Q: The target is Peptidase E from Flavobacteriaceae, with this sequence: MKIKGLKKGLLLLLLPLLAFSTAHKFYLSVTNVQYSEKDEAVQITSRVFIDDFEDVLEERYGVYPNLATPLESETADTYIEKYLRSKLLIRIDGKQVDYKFLGKKYDNDVMVCYLEVPKIKLSKIKSIELQNEVLTDMFEEQQNVLHFKINGKKKSFVLMKDSNKGMLKL
The starting design is a 79-residue minibinder: MSEKEEVREEILRILMLFGGQNDYEAVKSGGPRINYKNLNVDEILEVIEAIADWLPDNIKAMLFELYEKLKRLEEEEKQ

A: Every structure and outcome here is a model's prediction, not an experimental result.

Q: Should alanine in place of the binder's Ser29 be avoided?

A: No, it boosts predicted binding and joins the baseline, the best design so far. Ser29, in helix 2, has no stable contact, and alanine only grazes target Lys105. Alanine may steady the helix, and binder Arg33 no longer sits near Lys105's like charge.

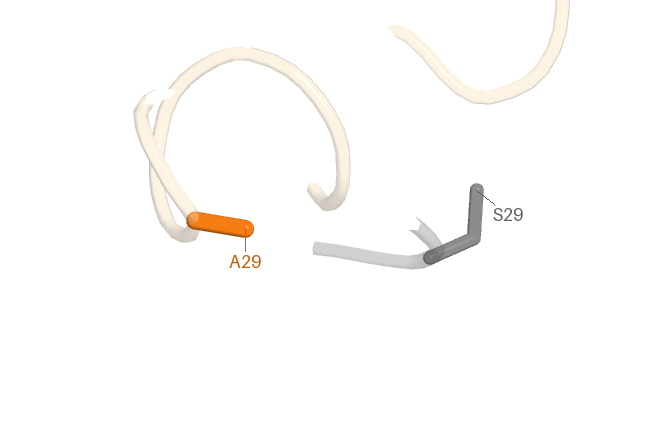
Alanine in place of Ser29, with the old side chain gray and the new orange; target residues, blue in these close-ups, are too distant to appear. These views use one predicted model apiece and draw its polar contacts as dashes; some don't hold up in repeat predictions, and the text doesn't count them.

Q: Is it bad news to put methionine in place of Phe18, isoleucine in place of Gln21, glutamate in place of Asp23 and arginine in place of Met62?

A: Yes, predicted binding suffers. Met18 keeps target Val30, and Ile21 and Arg62 add packing. But Glu23 loses the loop aspartate's hydrogen bond to target Thr45 and salt bridge to Arg47, a possible cost that this variant cannot isolate.

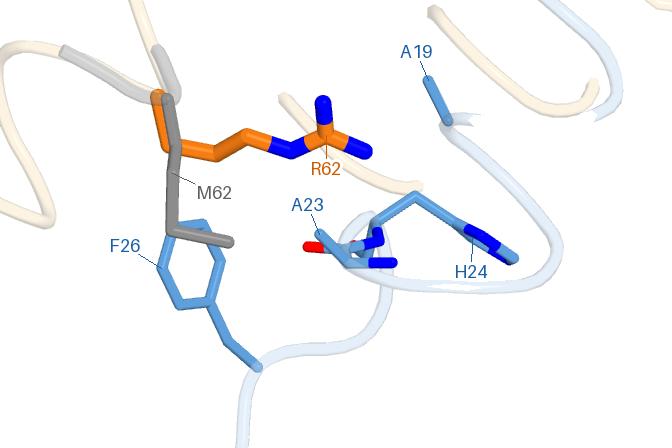
Arginine in place of Met62, near target His24 and Phe26.

Q: Is a variant with tryptophan in place of Arg13, aspartate in place of Gly19, histidine in place of Asn22 and phenylalanine in place of Trp54 worse than the baseline?

A: Yes, it is predicted to be far worse. The pose moves, and Trp13 in helix 1 cannot replace arginine's salt bridges to target Asp51 and Asp109. Phe54 keeps target His147 but loses Val30 and Asn32. The two loop substitutions contribute little contact.

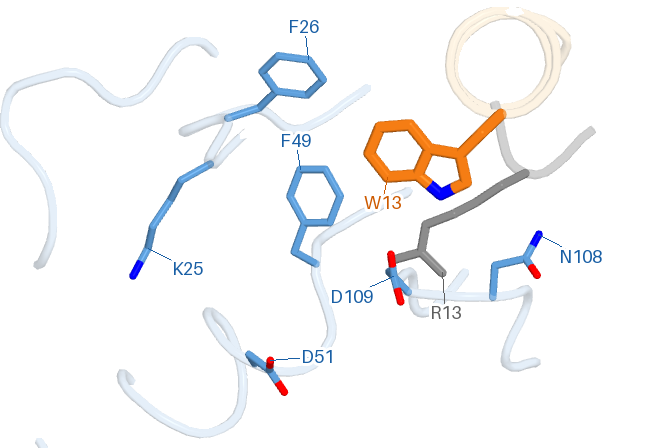
Tryptophan in place of Arg13, near target Phe26, Phe49, Asp51 and Asp109.

Q: How do serine in place of Tyr24 and histidine in place of Pro56 affect the bound state?

A: It is greatly destabilised in the prediction, with no reliable pose. Tyr24 in helix 2 covers target Gln43, Ile44, Thr45 and Tyr114, while loop residue Pro56 rests on target Leu28, Gln143, Val145 and Val158. Tiny serine and polar histidine probably fit these patches poorly.

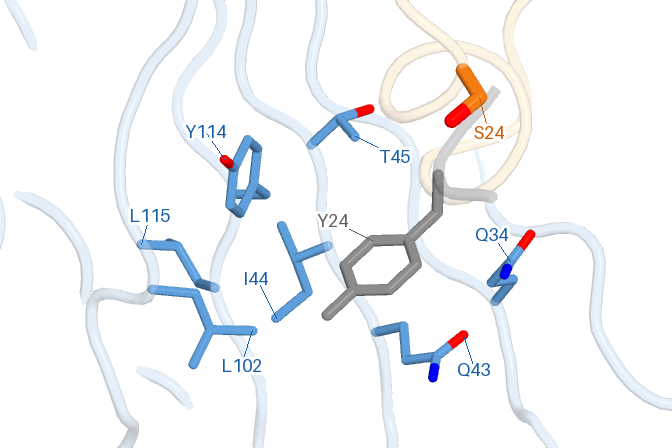
Serine in place of Tyr24, overlaid on the baseline pose near target Gln43, Thr45 and Tyr114.

Q: Should tyrosine in place of Phe18 with glutamine in place of Val27 be avoided?

A: Yes, predicted binding drops. Tyr18 retains target Val30. Gln27 in helix 2 hydrogen-bonds to target Arg47 but gives up valine's packing on Lys105 and Val112, and binder Asp23 loses its salt bridge. The new bond apparently does not compensate.

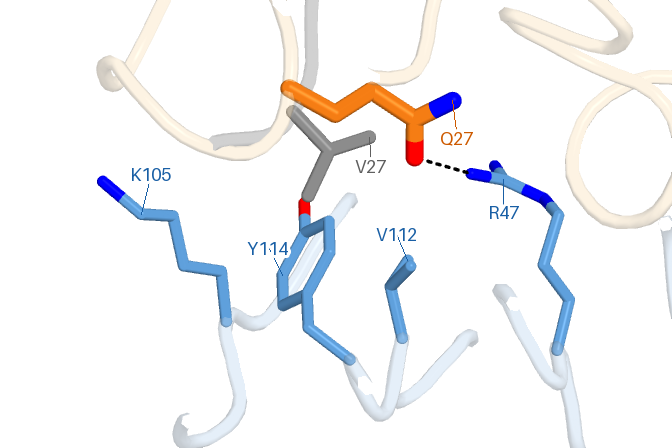
Glutamine in place of Val27, near target Arg47, Lys105, Val112 and Tyr114.

Q: Is there trouble with aspartate in place of Glu10, lysine in place of Arg13, methionine in place of Pro56 and asparagine in place of Leu66?

A: Yes, predicted binding suffers badly, and no trustworthy pose emerges. Glu10 and Leu66 lie by target Phe26. Lysine keeps the charge of Arg13 without its broad hydrogen-bonding tip, and methionine lacks proline's rigidity. Any of these could matter.

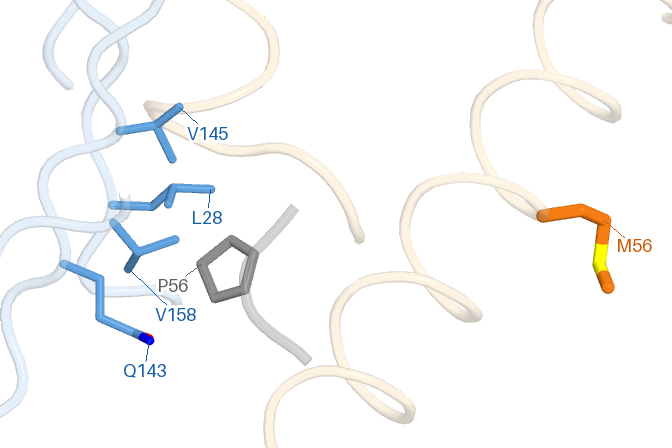
Methionine in place of Pro56, overlaid on the baseline pose near target Leu28, Gln143, Val145 and Val158.

Q: Is the variant with asparagine in place of Asp23 and phenylalanine in place of Lys28 worse than the baseline?

A: No, it is predicted to be better, and both carry forward. Asn23 has no lasting contact, but in the shifted pose binder Glu25 takes over the salt bridge to target Arg47. Phe28 in helix 2 trades lysine's salt bridge with target Glu116 for packing on Gln43, Thr45, Leu102 and Tyr114, partly replacing binder Tyr24. A flat ring plausibly suits these strands.

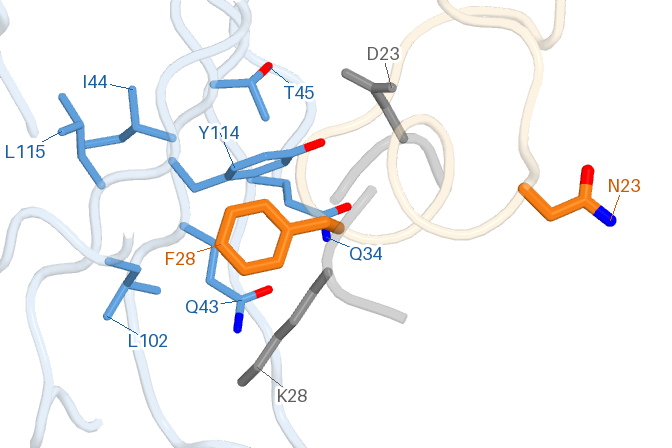
Phenylalanine in place of Lys28 and asparagine in place of Asp23, with target Gln43, Thr45, Leu102 and Tyr114.

Q: How would you characterise the impact of glutamate in place of Trp54?

A: The modelled bound state is strongly destabilised. Trp54 in helix 3 lies against target Val30, Asn32 and His147. Glutamate has only a backbone hydrogen bond to His147, and the pose changes, suggesting that the large ring helps seat the binder.

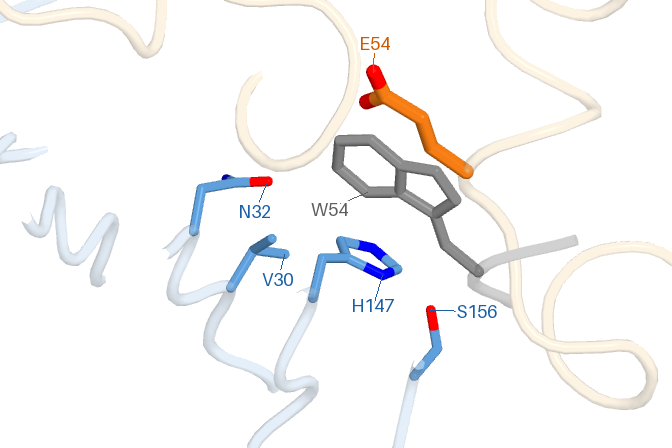
Glutamate in place of Trp54, near target Val30, Asn32 and His147.

Q: Should leucine in place of Tyr36 be avoided?

A: Yes, predicted binding drops sharply. This loop tyrosine hydrogen-bonds to target Asp107 and Asn108. Leucine, shorter and without a hydroxyl, makes no stable contact, which probably explains why the binder shifts.

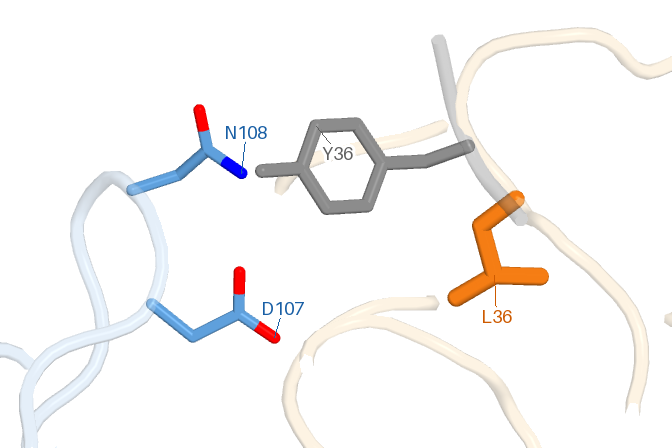
Leucine in place of Tyr36, near target Asp107 and Asn108.

Q: Are valine in place of Arg13 and arginine in place of Glu25 bad news?

A: Yes, predicted binding suffers severely, leaving no dependable pose. Valine cannot pair with the target's aspartates, and Arg25 would put a positive charge beside target Arg47, formerly its salt-bridge partner. Both may hurt.

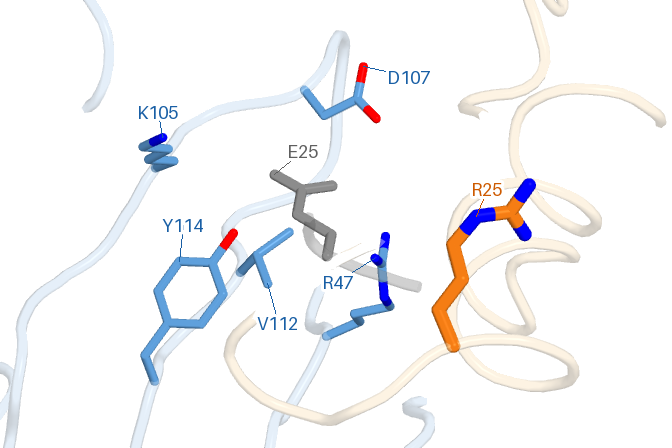
Arginine in place of Glu25, overlaid on the baseline pose near target Arg47, Asp107 and Tyr114.

Q: Is a variant with leucine in place of Met16, serine in place of Gly19, valine in place of Gln21 and histidine in place of Phe28 worse than the baseline?

A: Yes, far worse by prediction. Leu16 gains packing on target Asp107, Asn108 and Val110, but positions 16 and 19 lose their backbone hydrogen bonds to target Arg47. In the altered pose, neither Val21 nor His28 holds a contact.

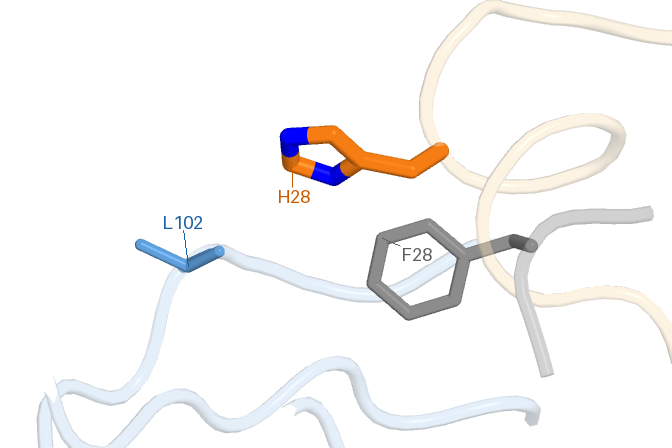
Histidine in place of Phe28, near target Leu102.

Q: What does glutamine in place of Phe28 do to the bound state?

A: It is predicted to be heavily destabilised. Glutamine only brushes target Gln34, the ring's packing disappears and the binder moves. This lone substitution points to Phe28 as an anchor.

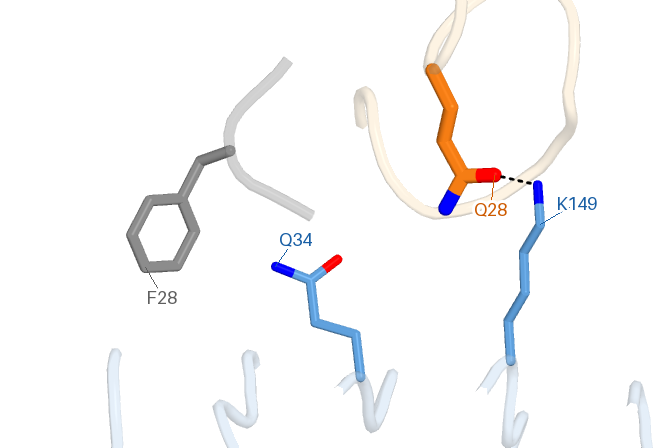
Glutamine in place of Phe28, near target Gln34 and Lys149.

Q: Should glutamate in place of Arg13 be avoided?

A: Yes, predicted binding falls steeply. Glutamate still touches target Phe49, but both salt bridges vanish and it faces the like charge of Asp109. This acidic patch appears to favor arginine.

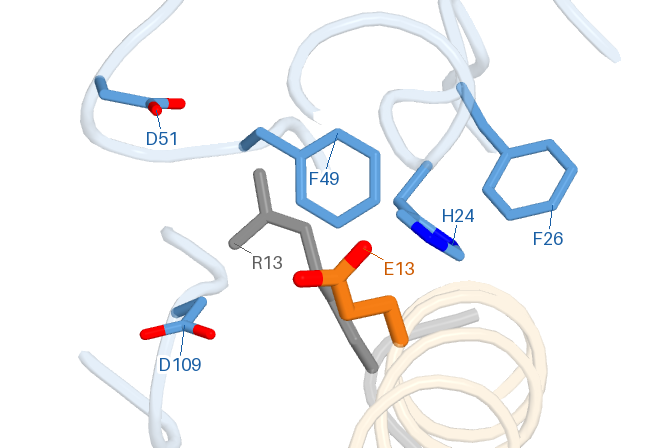
Glutamate in place of Arg13, near target Phe49, Asp51 and Asp109.

Q: Is lysine in place of Phe28 bad for binding?

A: Yes, predicted binding suffers, though less than with glutamine. The restored lysine merely skims target Lys105 as the pose moves. Since Asn23 remains, Phe28 probably accounts for much of that pair's earlier gain.

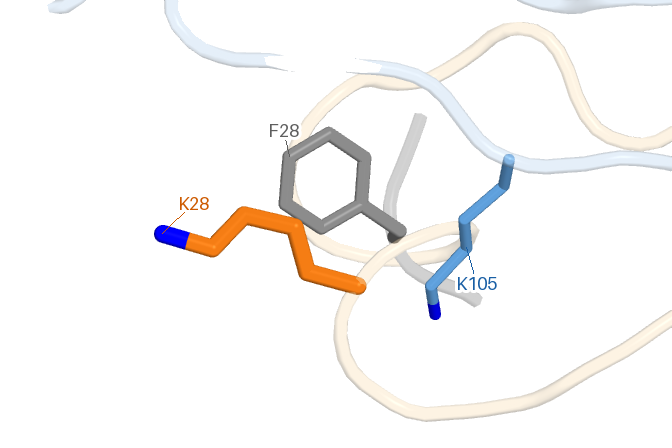
Lysine in place of Phe28, near target Lys105.

Q: Is the variant with arginine in place of Met16 and arginine in place of Gly30 worse than the baseline?

A: Yes, it is predicted to be worse. Arg16 keeps the backbone bond to target Arg47 and adds packing on Asn108, while Arg30 finds no partner. Binder Gly19 loses its own bond to Arg47, perhaps because replacing a flexible loop glycine disturbs the fit.

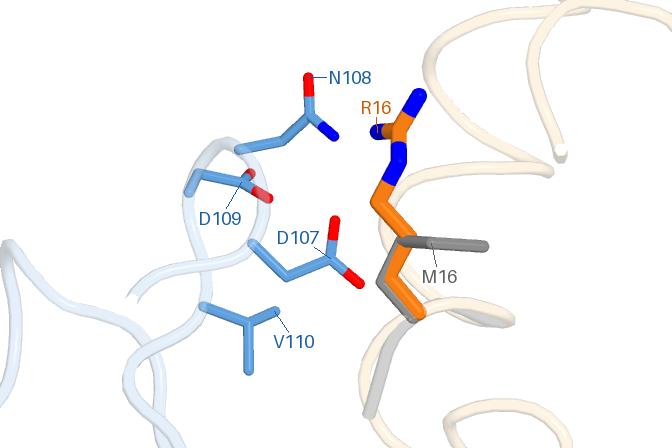
Arginine in place of Met16, near target Asp107, Asn108, Asp109 and Val110.

Q: How do aspartate in place of Glu10 and isoleucine in place of Val27 affect the bound state?

A: It is greatly destabilised in the model. Asp10 keeps target His24 and Phe26 and adds a hydrogen bond. Ile27 loses the backbone bond to target Gln34, and binder Leu17 and Phe18 lose some packing. These changes hardly explain so large a drop.

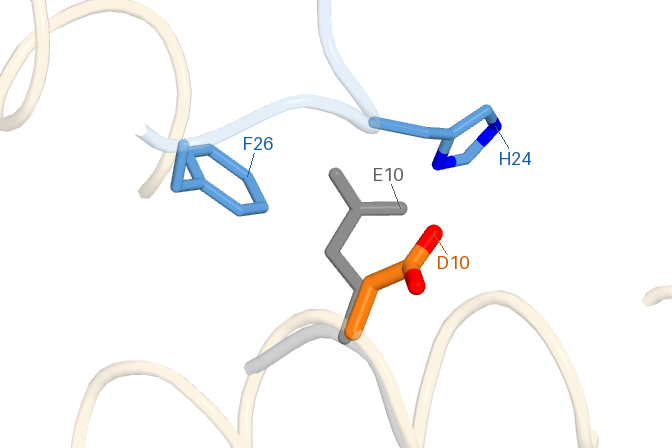
Aspartate in place of Glu10, near target His24 and Phe26.

Q: Should I avoid glutamine in place of Glu10, lysine in place of Arg33, arginine in place of Lys37 and glutamine in place of Met62?

A: No, together they boost predicted binding and are kept. Two previously unengaged loop positions find partners: Lys33 hydrogen-bonds to the backbone of target Tyr106, and Arg37 takes over the Asp109 salt bridge from binder Arg13 as the pose shifts. Gln10 retains target His24, and Gln62 retains Phe26. The loop contacts may help, but no substitution is isolated.

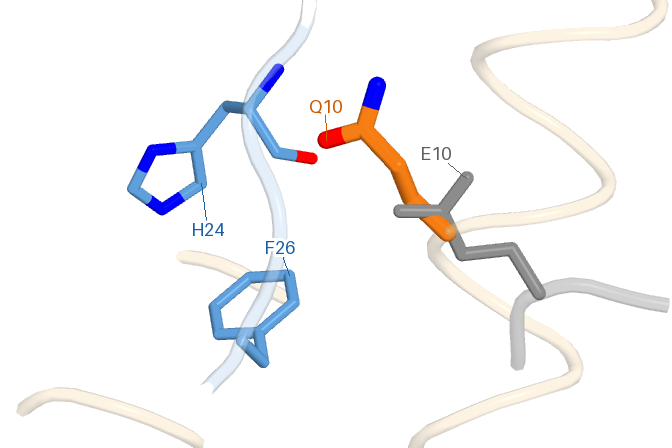
Glutamine in place of Glu10, near target His24 and Phe26.

Q: Which design is best overall?

A: That variant, which has a confidently modelled interface and is predicted to bind far better than the start: MSEKEEVREQILRILMLFGGQNNYEAVFAGGPKINYRNLNVDEILEVIEAIADWLPDNIKAQLFELYEKLKRLEEEEKQ

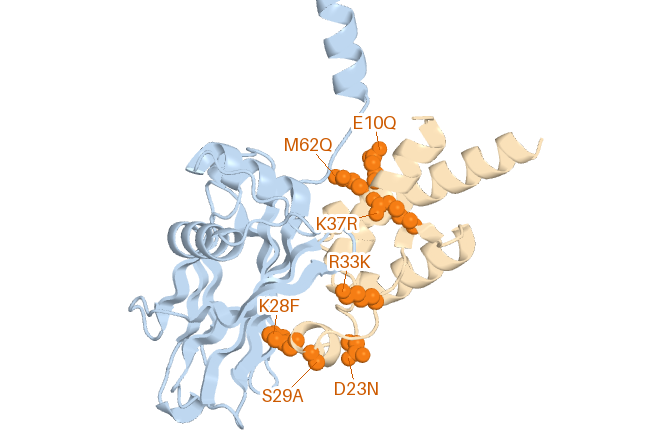
The final complex, target pale blue and binder pale orange, with side chains that differ from the start as orange spheres.

Q: What does this target want from a binder?

A: The predictions favor a hydrophobic core. Binder Leu17 and Phe18 lie on the strands around target Val30, with Leu17 reaching Phe49. Binder Ile14, Ile59 and Leu66 gather on target Phe26, and Pro56 rests on target Val145 and Val158. These positions are supported by contacts, without being tested singly.

Single substitutions give firmer support for phenylalanine at 28 over target Gln43 and Thr45, tryptophan at 54 against His147, tyrosine at 36 beside Asn108, and arginine at 13 facing Asp51 and Asp52. Alanine at 29 helps modestly in contact terms yet improves predicted binding, and arginine at 37 pairs with target Asp109.

The predictions disfavor polar replacements for Phe28 or Trp54, leucine at 36 and a negative charge at 13. Every variant altering Val27 or Pro56 also fares worse, though always alongside other substitutions.